# Designing a helical minibinder for NapF

The binding site on NapF, a ferredoxin-type protein from Pseudomonadota, poses a problem of mixed chemistry. Acidic and basic side chains lie close together among prolines, cysteines and exposed loop backbone. A charged binder residue that complements one neighbor can repel another, and any polar group entering the interface must make up for the water it leaves behind.

Target sequence: MTSPSSLSSPIGRAQFLRGDFSGRRSPQRPPWAVAEERFVEQCGRSGACIAACPEKILEKGRGGFPQVDFARGSCTFCGECLKVCKSGALLKLGDAAPWRLKAVIQPDCLAQAQVVCRTCGERCPVGAIRFPPLLGGVAKPLVDAAKCTGCGECFAPCPSDSIVLMAEQ

Starting binder, 85 residues: NIFREILETQRQIEVLRLQIRAYRAMLMEARREFRQYRQSGAEESKIQEARAEIEMVRNIVMELDREQKRALRMLHFLQQEARRQ

All structures and binding outcomes described here are computed, and none has been measured.

The binder meets the site with two helices. Each variant is compared with the reference, meaning the best design up to that point, which is initially the starting binder.

## Variant 1: R31E

What happens when binder R31, in helix 1, becomes glutamate?

Result: The mutation is predicted to weaken binding, and R31 stays. In the reference, this arginine forms salt bridges with target E55 and E153 and rests against target T76. Glutamate would put a negative charge beside those acids, so repulsion is a likely cause. The variant cannot be placed reliably on the target, leaving its own contacts unknown.

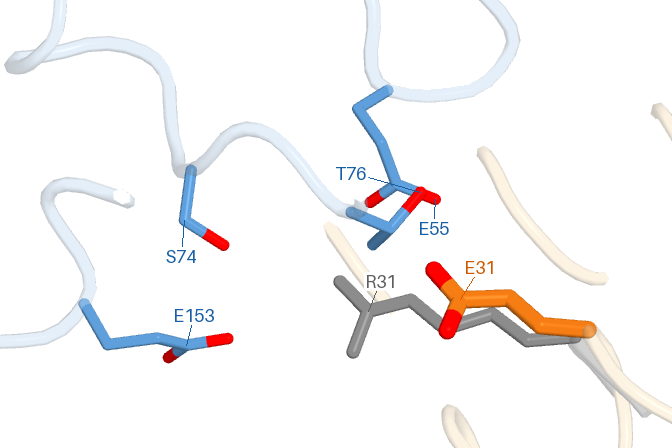
Binder R31E overlaid on the reference pose, with the old side chain in gray, the new one in orange, and target E55, S74, T76 and E153 in blue. The close-ups each come from a single predicted structure, whose polar contacts are dashed; the description keeps to bonds found in a majority of the models.

## Variant 2: M62Y and H76E

How does helix 2 respond to tyrosine at position 62 and glutamate at 76?

Result: The pair is disfavored by the calculation and is not kept. In the reference, binder M62 only grazes target R72, while binder H76 lies against target L110 and V115. A carboxylate probably suits that nonpolar patch poorly, and tyrosine may be awkward to accommodate at 62. With no dependable model of this complex and neither mutation tested alone, the cause remains open.

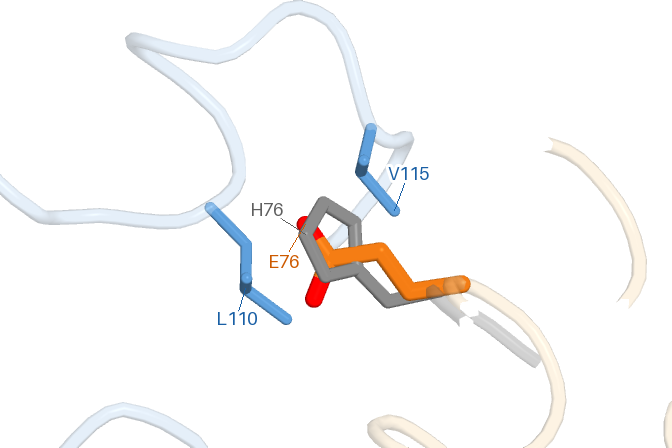
Binder H76E overlaid on the reference pose, with target L110 and V115.

## Variant 3: R38K and M62I

What follows from two conservative swaps, R38K in helix 1 and M62I in helix 2?

Result: This variant is predicted to bind worse, so the reference stands. Binder R38 pairs with target E80, close to the like charge of target K83. Lysine keeps the charge with less reach, while isoleucine puts a stiffer, branched side chain near target R72. Either could disturb the fit, but no trustworthy bound arrangement emerges to show how.

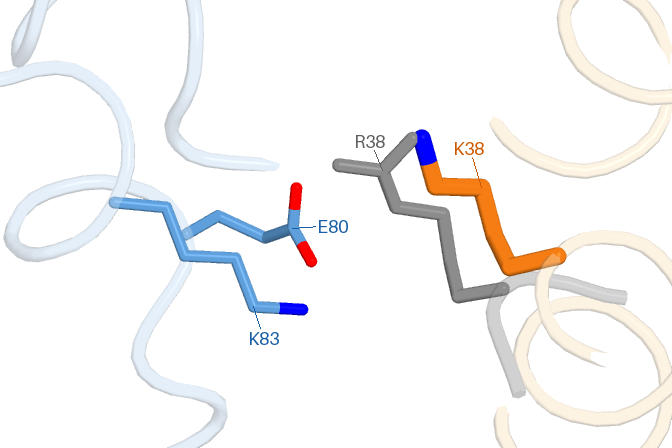
Binder R38K overlaid on the reference pose, with target E80 and K83.

## Variant 4: E49R and E55D

What if helix 2 reverses the charge at position 49 and shortens the acid at 55?

Result: Together the mutations are predicted to boost binding, and both enter the reference. Binder position 49 has no persistent target contact before or after. Binder E55 lies against target K56, and D55 keeps that contact while adding a salt bridge to the lysine. Binder R58 also comes near target K56, a potentially unfavorable meeting of positive charges.

The shorter acid plausibly positions its carboxylate better. However, E49R could contribute through overall charge or helix stability, so the gain belongs to the pair.

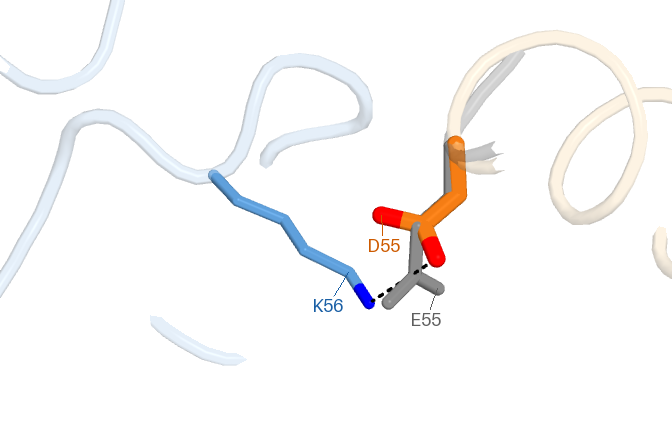
Binder E55D beside target K56.

## Variant 5: I54N

What does a polar asparagine do in place of binder I54 in helix 2?

Result: The modelled interaction gets much weaker, and I54 is retained. Isoleucine sits against the nonpolar ring of target P54. Asparagine is similar in size, but its amide needs hydrogen-bond partners that the ring cannot offer, and it is less suited to a helix. Both explanations are inferences, since the variant's position on the target is uncertain.

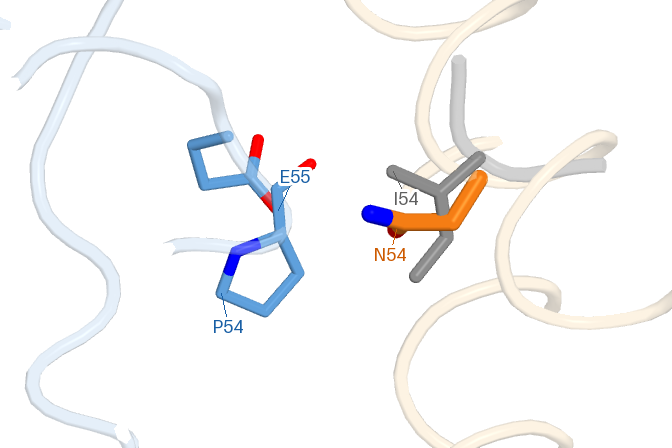
Binder I54N overlaid on the reference pose, with target P54 and E55.

## Variant 6: D65S

What happens when binder D65, in helix 2, becomes a small, neutral serine?

Result: D65S is predicted to strengthen binding greatly and joins E49R and E55D in the reference. Aspartate forms a salt bridge with target R123 and touches target P157. Serine gives up those contacts and hydrogen-bonds to R123 instead.

Other binder residues adjust. R24 gains a hydrogen bond to the backbone of target E122, R38 settles against target E80, and R58 forms a salt bridge with target E55 while ceasing to pack against target K56. The smaller side chain may let both helices seat better, which would outweigh the loss of a local charge pair.

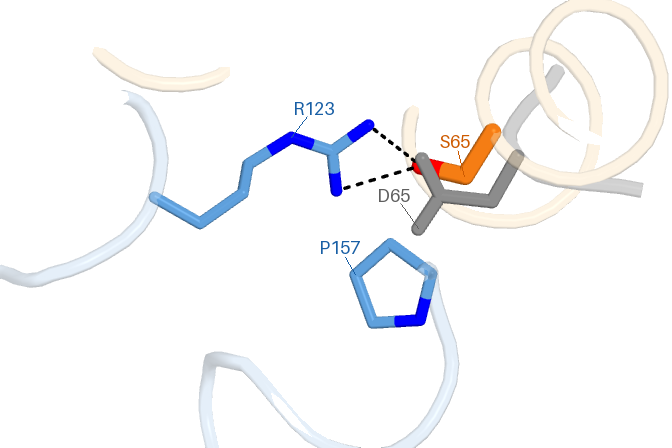
Binder D65S with target R123 and P157.

## Variant 7: R24P and R73H

How does the binder fare with proline at 24 in helix 1 and histidine at 73 in helix 2?

Result: It is predicted to bind far worse, and neither mutation is kept. In the reference, binder R24 hydrogen-bonds to the backbone of target E122 and R123, lies along R123 despite their like charges, and pairs with target E153. Binder R73 touches target P159, hydrogen-bonds to its backbone and forms a salt bridge with target D161.

The variant docks differently: P24 has no lasting contact, and H73 meets target E37, V40 and E41, outside the original site. This comparison alone cannot separate the two mutations.

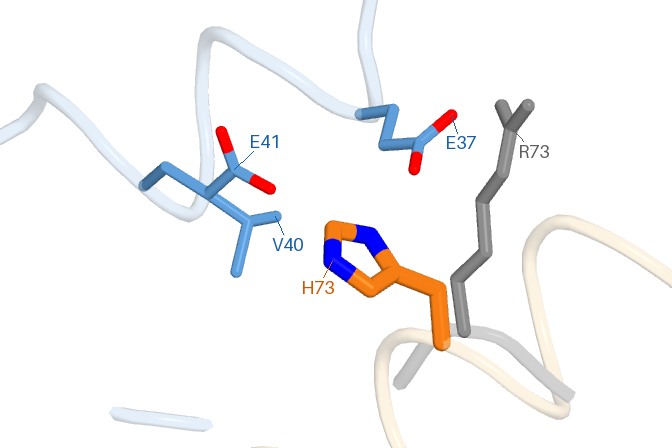
Binder R73H with target E37, V40 and E41, the reference binder superposed on the variant's pose.

## Variant 8: R24P

What does R24P do by itself, with binder R73 left in place?

Result: The single mutation is predicted to diminish binding sharply, so R24 stays. Again the binder adopts another pose, and proline replaces none of the arginine's contacts with target E122, R123 and E153. Lacking a backbone amide hydrogen, it may also distort helix 1. R24P is thus sufficient for a large predicted loss, although that does not show R73H to be harmless.

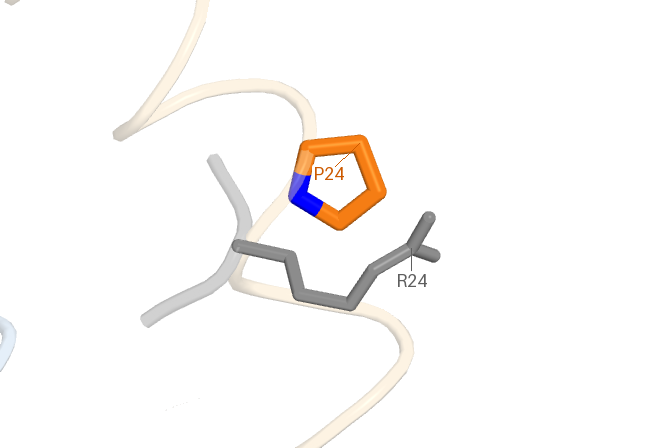
Binder R24P, with the reference binder superposed on the variant's pose and no target residue near enough to draw.

## Variant 9: R31K

What changes if binder position 31 carries its positive charge on lysine?

Result: The calculation strongly disfavors R31K, and the reference is unchanged. Lysine preserves the salt bridge to target E55 but loses arginine's contact with target T76. Along the same helix, binder F34 loses its packing against target P54 and E80, and binder R24 loses its hydrogen bond to the backbone of target E122. Charge alone appears insufficient here: arginine's longer reach and flat guanidinium group may help seat helix 1.

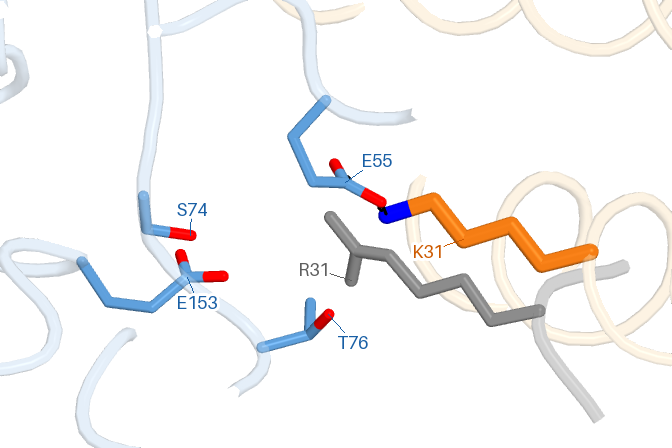
Binder R31K with target E55, S74, T76 and E153.

## Variant 10: K69M

What is the effect of exchanging binder K69, in helix 2, for methionine?

Result: Binding is predicted to weaken greatly, and K69 remains. This lysine lies against target C158 and P159, hydrogen-bonds to the backbone of target A156 and pairs with target D161. Methionine can mimic its hydrocarbon stem but not its charged tip, which suggests that the polar contacts matter. The prediction gives no reliable placement for the variant.

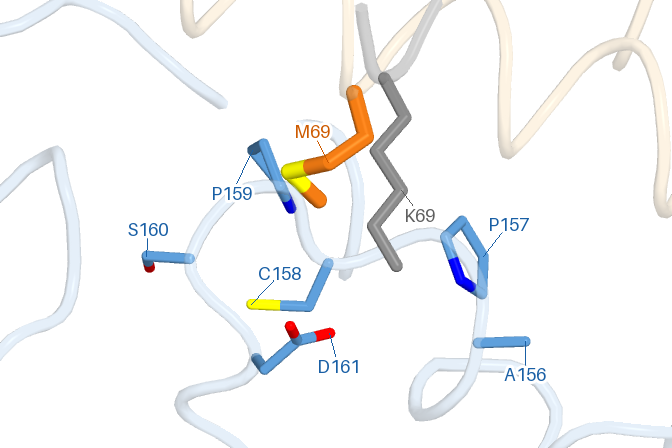
Binder K69M overlaid on the reference pose, with the target segment from A156 to D161.

## Variant 11: R31A and D55G

What if binder R31 shrinks to alanine and binder D55 to glycine?

Result: The modelled interaction becomes far weaker, and both mutations are set aside. Alanine is too short to reproduce arginine's contacts with target E55 and T76, and glycine has no side chain to pair with target K56. Glycine may also loosen helix 2. The bound geometry is unresolved, as is each mutation's share of the loss.

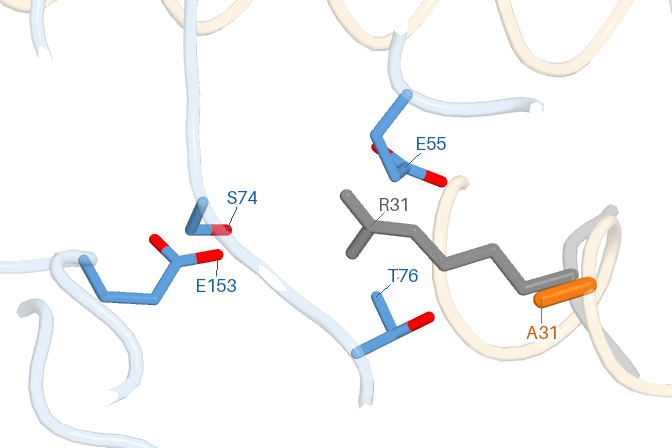
Binder R31A overlaid on the reference pose, with target E55, S74, T76 and E153.

## Variant 12: D55Q and K69R

How do glutamine at 55 and arginine at 69, both in helix 2, compare with the reference?

Result: The variant is predicted to bind much worse, so D55 and K69 stay. The binder sits differently on the target, and neither new residue holds a stable contact. Neutral glutamine cannot keep the salt bridge to target K56, while arginine's broad tip may fit poorly where lysine meets target A156 and D161. Either or both could be responsible.

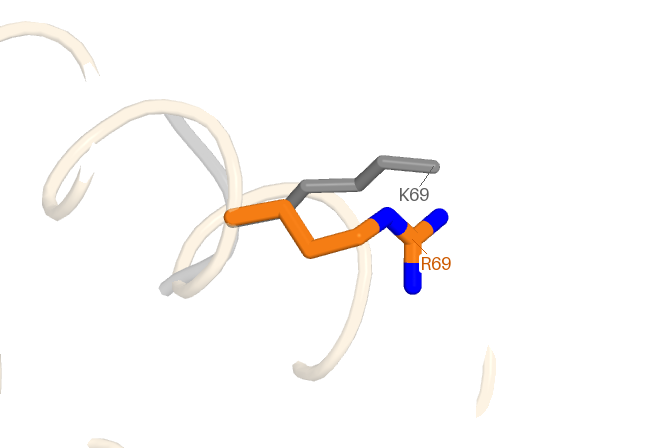
Binder K69R, with the reference binder superposed on the variant's pose and no target residue within drawing range.

## Variant 13: R24M and R51P

What comes of methionine at 24 in helix 1 combined with proline at 51 in helix 2?

Result: The combination is predicted to diminish binding greatly and is dropped. Methionine cannot supply binder R24's hydrogen bonds or its salt bridge to target E153. Proline removes the side chain through which binder R51 hydrogen-bonds to the backbone of target A51 and A52, and it may bend the helix. These possible causes cannot be separated, and no convincing model of the complex is obtained.

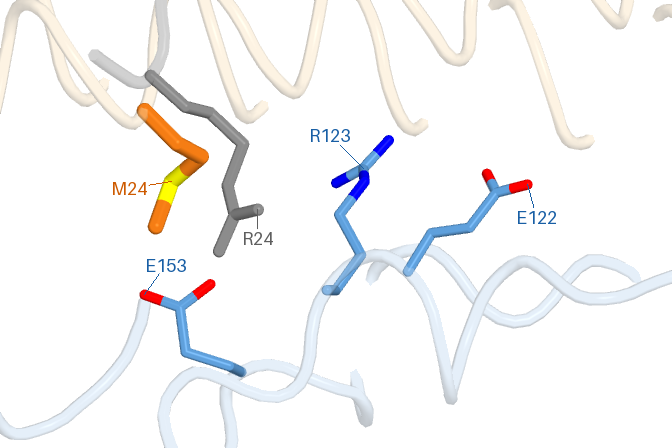
Binder R24M overlaid on the reference pose, with target E122, R123 and E153.

## Variant 14: K69Y and R73V

What happens when binder K69 and R73, a turn apart on helix 2, become tyrosine and valine?

Result: The pair is heavily disfavored by the calculation, and the reference holds. Y69 still touches target P159, but V73 makes no sustained contact. The salt bridges to target D161 disappear, along with the hydrogen bonds to the backbone of target A156 and P159. Elsewhere, binder L72 leaves target C117, and binder R24 loses its bond to the backbone of target E122. Nonpolar contact with this loop seems a poor substitute for the polar network.

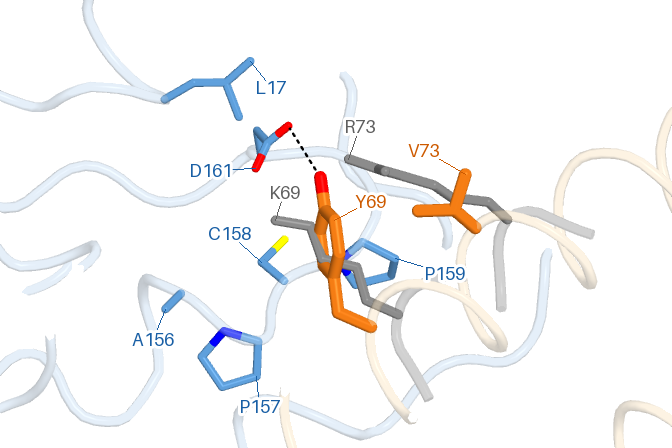
Binder K69Y and R73V with target L17, A156, P157, C158, P159 and D161.

## Variant 15: R38Y

What does an aromatic tyrosine do in place of binder R38 in helix 1?

Result: Predicted binding is about the same, and the reference keeps R38. Arginine packs against and pairs with target E80, but it also sits near positively charged target K83. Tyrosine rests against both residues without a salt bridge. Losing an attraction and a repulsion together, while maintaining packing, may roughly balance out.

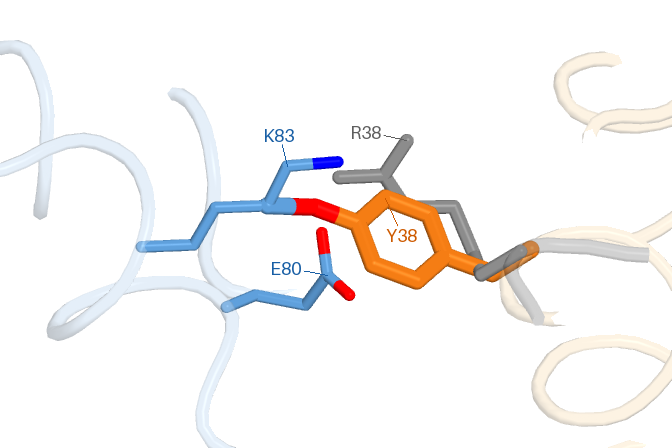
Binder R38Y with target E80 and K83.

## The resulting design

The best design of the series carries E49R, E55D and D65S. It is predicted to bind far better than the starting binder, and its interface is modelled with confidence.

Final sequence: NIFREILETQRQIEVLRLQIRAYRAMLMEARREFRQYRQSGAEESKIQRARAEIDMVRNIVMELSREQKRALRMLHFLQQEARRQ

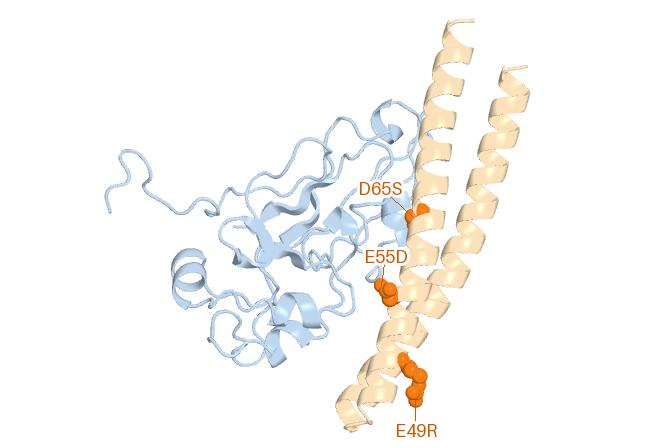
The whole final complex, with the target in pale blue, the binder in pale orange, and the side chains changed by E49R, E55D and D65S as orange spheres.

## What NapF wants from a binder

On helix 1, the predictions favor arginine at binder positions 24 and 31. R24 links the target backbone at E122 and R123 with target E153, while R31 combines a salt bridge to target E55 with packing on target T76, a role lysine does not fill. Binder position 38 is more tolerant, accepting arginine or tyrosine.

On helix 2, they favor nonpolar I54 against target P54, small polar S65 beside target R123, and K69 at the target loop running from A156 to D161. A short acid at binder 55 facing target K56 and an arginine at 73 facing target D161 also look suitable, although that evidence comes from paired mutations. In the final model, binder F34 adds packing on target P54 and E80, and binder L72, L75 and H76 cover target L110, V115, C117 and P159.

The predictions argue against proline in the contacting helices, an acid at binder 31, asparagine at 54, and replacing the charged tip of K69 with a nonpolar group. They favor charge pairing where side-chain size and shape also fit: opposite target R123, a neutral serine is predicted to serve much better than an aspartate that forms a salt bridge.